The site on this RimJ/RimL family protein N-acetyltransferase from Silvimonas poses a problem of mixed chemistry. Its mostly helical surface sets small and branched nonpolar side chains among charged and polar ones, so a binder has to cover the greasy patches while leaving each polar group with a partner or access to water.

Target sequence: MHIRRLTPVDAQLYRSLRLAALADSPTSFMPTVQEEIITLTPLELEKRLAPDGHNQVLGAFEDDELVGIIGMVQDHRRKLAHKVLLVGVFVNAQARGKGYATALMNAAINTARAWEGVRQVLLNVRSDNARAKHLYSKLGFKLYGREPDAILVDGTFYDEELMILML

Starting design, a 67-residue minibinder: MTEEEKKKELKRLNEIMPILEKKILELVEENKKSIKENGKTSKELMKKMIKLINELYEVEKEAMKLQ

This is the structural model for those sequences.
């Protein structure tokens, strides 16, 4: 099990897994596959995976295979820069149950602790995703809100719970 | 490669990209039925989808080089 930051040389692997995640779990991610295909051009992937001080994508590798991803977003605006949002947590089906999600979350939290001025880590999770909520609770995340009708998929609304980890 | 050859190849690649995109989206819709009916993603559909996604990416990279 190997966790590292993705860079532009990982663009094809990242795009493949990202689009697979959207297809596998359409109610867990905000973009549709159609929308993301249009936006995840080679140029956009270079930008998304480029090194900067505020955004990262971490990848979980089993040997040389990318099997999981997590995004980290820090707002560039000074009043909000003490917060890091975790987005797009996904582990492919063949790698589930092997601890990759926990490892990705821990790596993201440890990375956020190292960022200057960061005090808290946040995430949103489907209200009915008991497995993910249990994992986040075990990592120390606490519920602080609920957004009703947070996402609309094929005519059905889904609620999200808002969770926070104070560093 | 000549300028005329570049234009011809770029046109060919731009015609291929929407065909691959359409095929990918058809598999996405088919997989939604699998999720609804079987509670999970079809492994076979996902494998086909990933193959087409990778093919589309290679075509997009080649078209970008010929601009």
């Amino acid at each position: 099990m190997h966790i590292r930051r993705l860079t532009p040389v990982d663009a094809q692997l990242y795009r493949s897994l990202r689009l697979a995640a959207l297809a596998d779990s359409p109610t867990s991610f905000m973009p549709t596959v159609q929308e993301e295909i249009i936006t995840l051009t080679p140029l956009e992937l270079e930008k998304r995976l480029a090194p900067d001080g505020h955004n990262q994508v971490l990848g979980a590798f089993e040997d040389d295979e990318l099997v999981g991803i997590i995004g980290m977003v820090q707002d560039h605006r000074r009043k909000l820069a003490h917060k890091v949002l975790l987005v797009g947590v996904f582990v492919n089906a063949q790698a589930r149950g092997k601890g990759y999600a926990t490892a990705l979350m821990n790596a993201a939290i440890n990375t956020a602790r190292a960022w200057e001025g960061v005090r808290q880590v946040l995430l949103n999770v489907r209200s009915d995703n008991a497995r993910a909520k249990h994992l986040y609770s075990k990592l120390g995340f606490k519920l602080y809100g609920r957004e009703p009708d947070a996402i609309l998929v094929d005519g059905t609304f889904y609620d999200e719970e808002l969770m926070i980890l104070m560093l | 490669m000549t300028e005329e050859e570049k234009k011809k190849e770029l046109k060919r690649l731009n015609e291929i990209m929407p065909i691959l995109e359409k095929k990918i989206l058809e598999l996405v819709e088919e997989n939604k039925k699998s999720i609804k009916e079987n509670g999970k993603t079809s492994k076979e559909l996902m494998k086909k989808m990933i193959k087409l996604i990778n093919e589309l990416y290679e075509v997009e990279k080649e078209a970008m080089k010929l601009q």

All structures and effects on binding here are computational predictions, not measurements.

The binder has two helices joined by a loop. Helix 1 lies against target Val33, Gln34 and Ile37, the loop meets target Asp24, and helix 2 runs from target Ala23 past Leu19 and Arg15 to Pro42. Each trial is compared with the reference, the best design so far, which at first is the starting design.

## Trial 1: I24V and L56E

With I24V and L56E, the design comes out far behind in the prediction. In the reference, binder Ile24 (helix 1) grazes target Val33 and Ile37, and binder Leu56 (helix 2) grazes target Arg15 and Ile37. The variant cannot be placed reliably on the target, so its contacts are unknown. Shortening one nonpolar side chain and charging another may disturb the packing between the binder's helices. Neither replacement is kept.

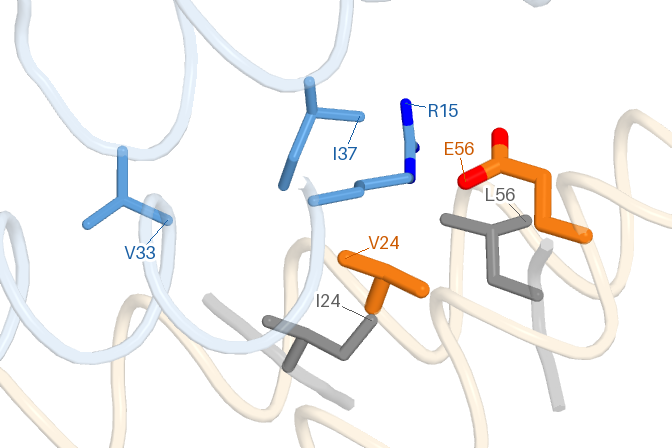
L56E and I24V near target Arg15, Val33 and Ile37, with old side chains gray, new ones orange and target residues blue. Dashes in these pictures mark polar contacts in a single prediction; only those that persist from model to model count as bonds in the text.

## Trial 2: M64E

Predicted affinity rises with M64E, near the end of helix 2. Binder Met64 rests against target Pro42. Glutamate keeps that contact, extends it to target Leu43 and forms a hydrogen bond with the Leu43 backbone. A carboxylate suits the exposed backbone amides at the start of a helix, which may explain the gain. This design becomes the reference.

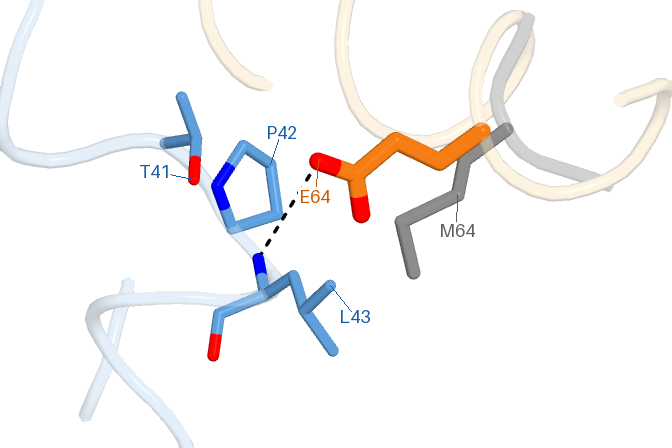
M64E beside target Thr41, Pro42 and Leu43.

## Trial 3: T41S and Y57W

The design carrying T41S and Y57W ranks higher. In the binder's loop, serine preserves threonine's hydrogen bond to target Asp24. On helix 2, tryptophan retains tyrosine's contacts with target Gln12, Arg15 and Pro42, trades Leu45 for Ala11, and hydrogen-bonds to Gln12, while binder Glu58 loses its own bond to that residue.

Binder Ile24, Met46 and Ile50 also gain contacts with target Ile37, Ala23 and Ala20, respectively. The indole's broad face and NH donor plausibly suit this partly polar patch, but the effects of the two replacements cannot be separated. Both enter the reference.

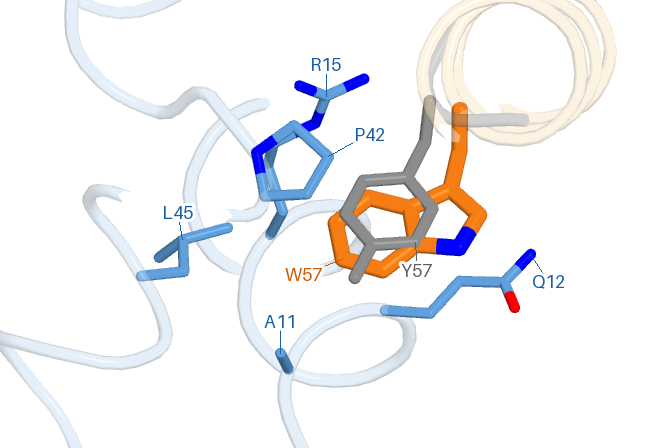
Y57W among target Ala11, Gln12, Arg15, Pro42 and Leu45.

## Trial 4: M46I and W57Y

Computed binding goes down with M46I and W57Y, both on helix 2. Binder Met46 covers target Ala20 and Ala23, whereas isoleucine meets Ala23 and the charged Asp24. Tyrosine at binder position 57 regains target Leu45 but gives up Ala11, Arg15 and the hydrogen bond to Gln12. Either shift could be costly, and a new hydrogen bond from binder Asn54 to target Ser16 does not compensate. The reference stands.

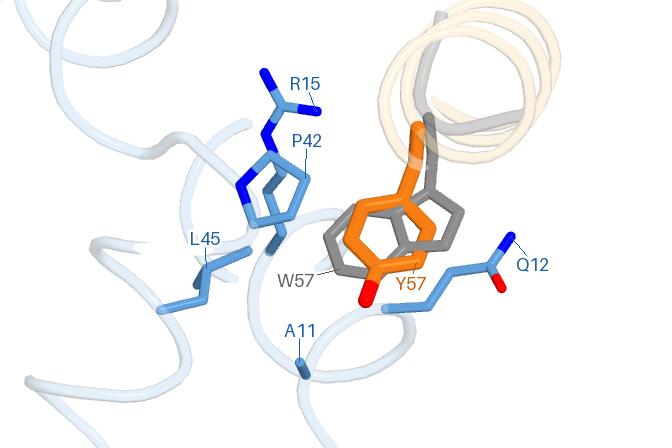
W57Y with target Ala11, Gln12, Arg15, Pro42 and Leu45.

## Trial 5: I53V and E64M

Together, I53V and E64M leave predicted affinity about level. On helix 2, binder Ile53 touches target Ser16 and Leu19, and the shorter valine reaches only Leu19. Binder Met64 lies against target Pro42 and Leu43, as glutamate does in the reference. Binder Met49 gains contact with target Ala20, and binder Asn54 bonds to target Ser16, so small losses and gains may cancel. Neither replacement is carried forward.

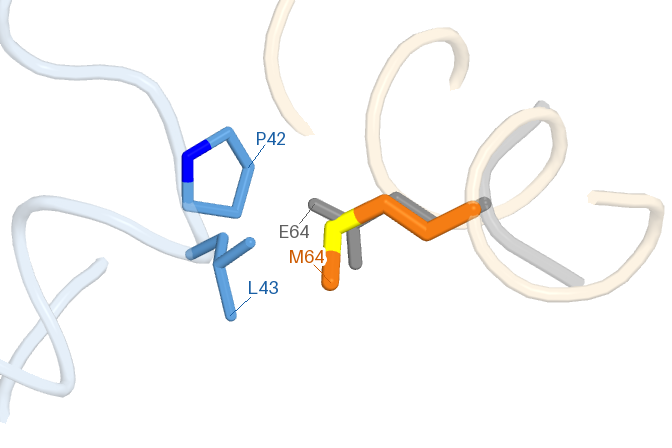
E64M next to target Pro42 and Leu43.

## Trial 6: N31K and S41M

The pair N31K and S41M is expected to reduce affinity sharply. Binder Asn31, on helix 1, hydrogen-bonds to the backbone of target Ala23, and binder Ser41 to target Asp24. Both longer replacements merely lean against Asp24. Binder Ile35, Met46 and Ile50 also lose contact with target Pro26, Ala23 and Ala20, respectively. Crowding a carboxylate while removing its hydrogen-bond partner is a likely penalty, though each replacement's share is unknown. Both are dropped.

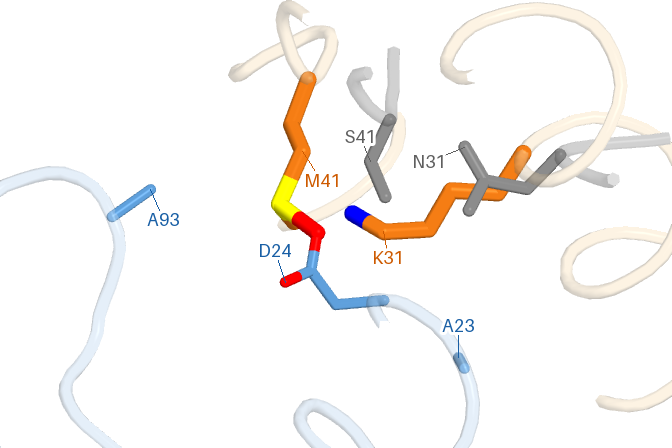
N31K and S41M around target Ala23, Asp24 and Ala93.

## Trial 7: I19V and L25M

Computed binding holds steady with I19V and L25M on helix 1. Binder position 19 makes no lasting target contact with either side chain. At binder position 25, methionine covers target Val33 and Gln34 just as leucine does, suggesting some tolerance of nonpolar shape here. The reference is unchanged.

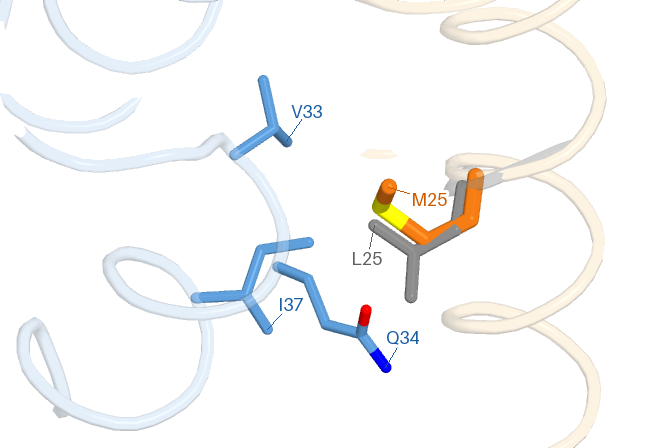
L25M alongside target Val33, Gln34 and Ile37.

## Trial 8: I24V and L56F

Predicted affinity falls steeply with I24V and L56F. In the reference, binder Ile24 sits against target Ile37, while binder Leu56 only brushes target Arg15 and Ile37. The variant has no dependable bound arrangement. Phenylalanine is nonpolar, so added charge cannot explain both this result and trial 1. The shared I24V may be responsible, or position 56 may tolerate neither charge nor extra bulk. Both replacements are discarded.

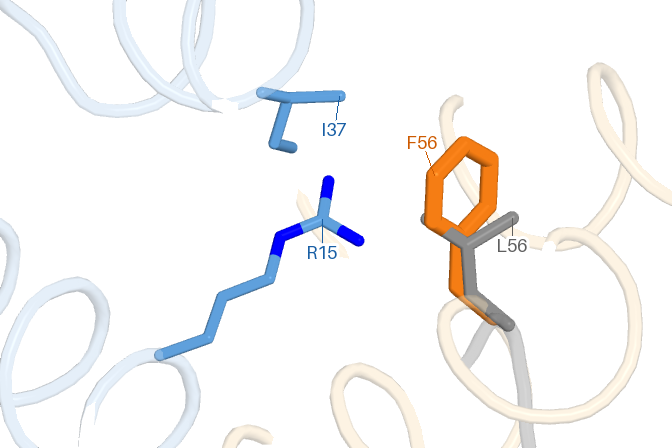
L56F near target Arg15 and Ile37.

## Trial 9: M46I and N54Q

Combining M46I and N54Q gives a design that ranks lower. Binder Ile46 again trades target Ala20 for Asp24, while either amide at helix 2 position 54 only skims target Gln12 and Ser16. Binder Ser41 adds packing against target Asp24, and binder Glu58 bonds to target Gln12, without making up the difference. The repeat of trial 4's pattern suggests that branched isoleucine fits the alanine patch less well than flexible methionine, although M46I is not tested alone. The reference stays.

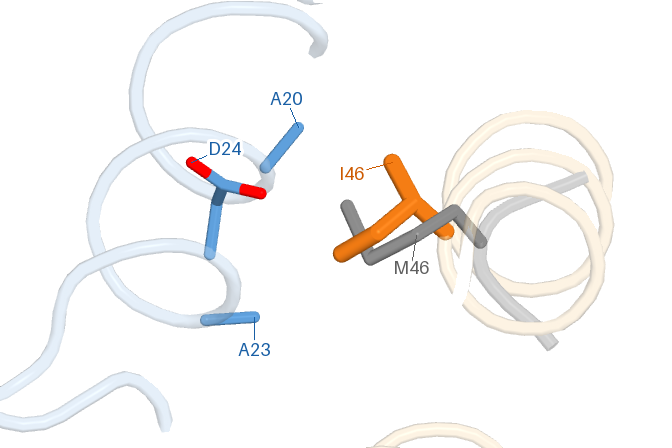
M46I beside target Ala20, Ala23 and Asp24.

## Trial 10: E58Q and E64M

With E58Q and E64M, the prediction is roughly a tie. On helix 2, binder Glu58 hardly reaches target Gln12, whereas glutamine hydrogen-bonds to it. Binder Met64 keeps target Pro42 but loses Leu43. The new bond may be worth little because it competes with water, or it may offset the lost packing. Neither replacement is adopted.

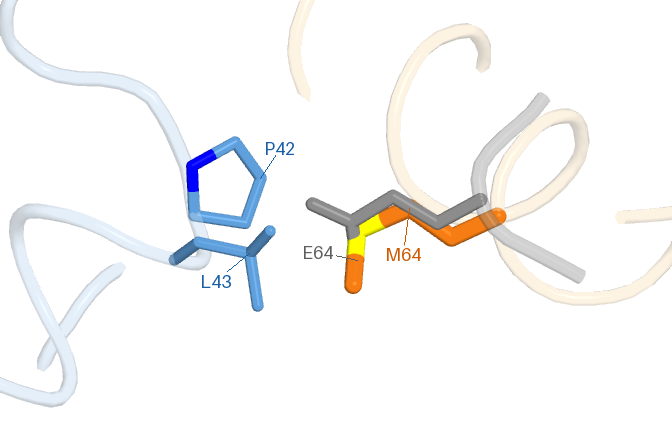
E64M with target Pro42 and Leu43.

## Trial 11: E64M

On its own, E64M makes no appreciable difference to computed binding. Both side chains touch target Pro42 and Leu43. The backbone hydrogen bond seen in trial 2 is absent from the current reference, which may be why undoing that replacement now costs so little. Binder Glu64 remains, but its advantage seems to depend on the surrounding sequence.

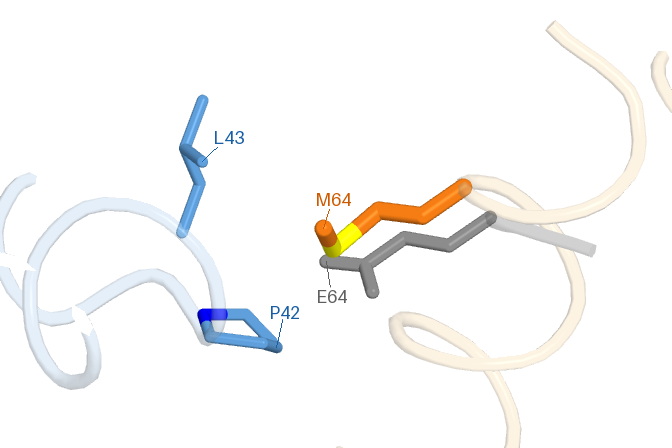
E64M against target Pro42 and Leu43.

## Trial 12: V28L and E60Q

The V28L and E60Q variant comes out behind in the prediction. At helix 1 position 28, leucine keeps valine's contact with target Val33 and adds Ala23. On helix 2, binder Gln60 still touches target Pro42, but a neutral hydrogen bond replaces glutamate's salt bridge to target Arg15.

The backbone of binder Ile53 gains a bond to that arginine, while binder Leu25 and Ile35 lose target Val33 and Pro26, respectively. The missing charge pair, or displacement of helix 1 by the larger leucine, could account for the decline. Neither is kept.

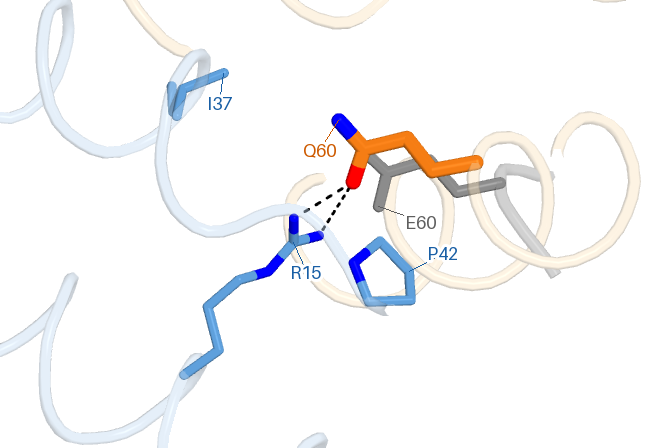
E60Q among target Arg15, Ile37 and Pro42.

## Trial 13: K33I and I35R

Introducing K33I and I35R on helix 1 leaves the ranking about the same. Binder position 33 has no persistent target contact before or after. Binder Arg35 rests on target Pro26 as isoleucine does, perhaps through its aliphatic stem. Binder Asn31 loses its bond to the target Ala23 backbone, hinting that this bond is dispensable here. The reference is retained.

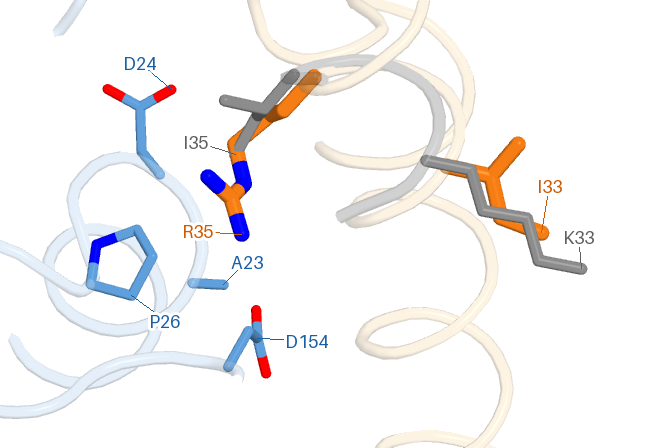
I35R and K33I with target Ala23, Asp24, Pro26 and Asp154.

## Trial 14: S41R and K61R

Computed binding goes down a long way with S41R and K61R. Binder Arg41 exchanges serine's hydrogen bond for packing and a salt bridge with target Asp24. On helix 2, binder Arg61 keeps lysine's contact with target Pro42 and adds a salt bridge to Glu46. These contacts do not explain the loss. Read alongside trial 6, the result suggests that long side chains fit poorly at position 41, though neither trial isolates it. Both replacements are rejected.

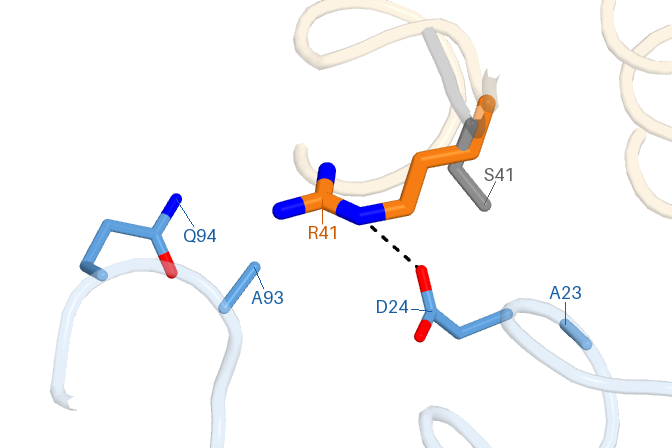
S41R near target Ala23, Asp24, Ala93 and Gln94.

## Trial 15: K61D

The single replacement K61D ranks far lower. Binder Lys61 lies against target Pro42, but aspartate makes no stable target contact, and binder Glu64 loses Pro42 too. New contacts from binder Met46 to target Asp24 and from binder Asn54 to target Ser16 do not compensate. Aspartate probably suffers from lacking lysine's hydrocarbon reach and from bringing negative charge toward target Glu46. Lysine stays.

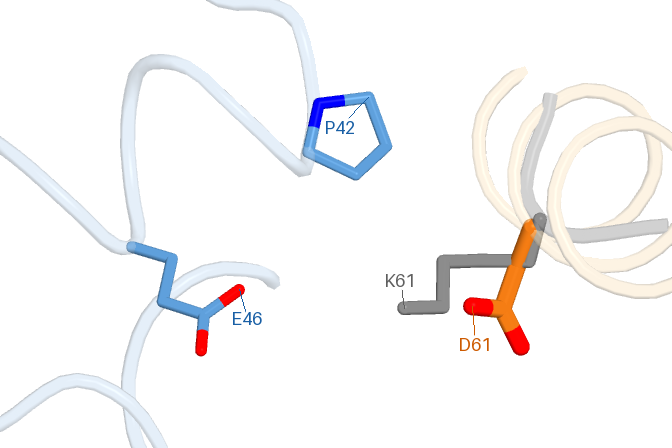
K61D near target Pro42 and Glu46.

## Trial 16: M49F and I53V

M49F and I53V, both on helix 2, are together expected to enhance affinity. Binder Met49 touches target Ala23, whereas phenylalanine spreads across Leu19, Ala20, Ala23 and Val33. Binder Val53 keeps target Leu19 and gives up Ser16, while binder Ile50 and Glu64 lose target Ala20 and Pro42, respectively.

Since I53V appears roughly neutral from trials 5 and 11, the ring's wider nonpolar coverage is the likelier source of the gain, although valine may help make room for it. Both replacements are kept.

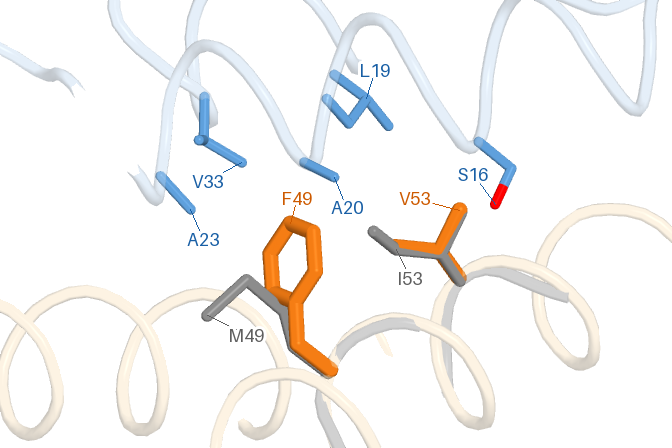
M49F and I53V with target Ser16, Leu19, Ala20, Ala23 and Val33.

## The resulting design

The best design overall comes from trial 16. It carries T41S, M49F, I53V, Y57W and M64E, ranks far above the start, and has a confidently predicted interface.

Final sequence: MTEEEKKKELKRLNEIMPILEKKILELVEENKKSIKENGKSSKELMKKFIKLVNELWEVEKEAEKLQ

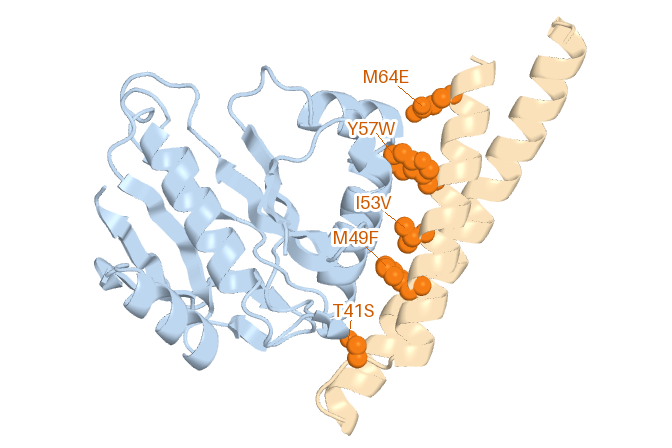
The whole final complex, with the target pale blue, the binder pale orange and side chains that differ from the start as orange spheres.

The predictions favor broad nonpolar cover over target Leu19, Ala20, Ala23 and Val33, supplied by an aromatic ring at binder position 49, flexible methionine at 46 and a compact aliphatic residue at 53. Binder Ile24, Leu25 and Val28 extend that cover across target Val33, Gln34 and Ile37. At binder position 57, the favored designs use tryptophan, which combines packing with a hydrogen bond to target Gln12.

Around these patches, the predictions favor matched polar groups: a small hydroxyl at binder position 41 for target Asp24, an acid at 60 for target Arg15, and lysine at 61, which in the final model lies on target Pro42 and pairs with Glu46. Binder Lys32 pairs with target Asp154 but is untested, and position 64 accepts glutamate or methionine in the later designs.

The clearest thing to avoid is aspartate at binder position 61. Paired replacements also argue, less directly, against long side chains at 41, isoleucine at 46, removing the charge at 60 while enlarging 28, and altering Ile24 and Leu56 together, however modest their contact with the target.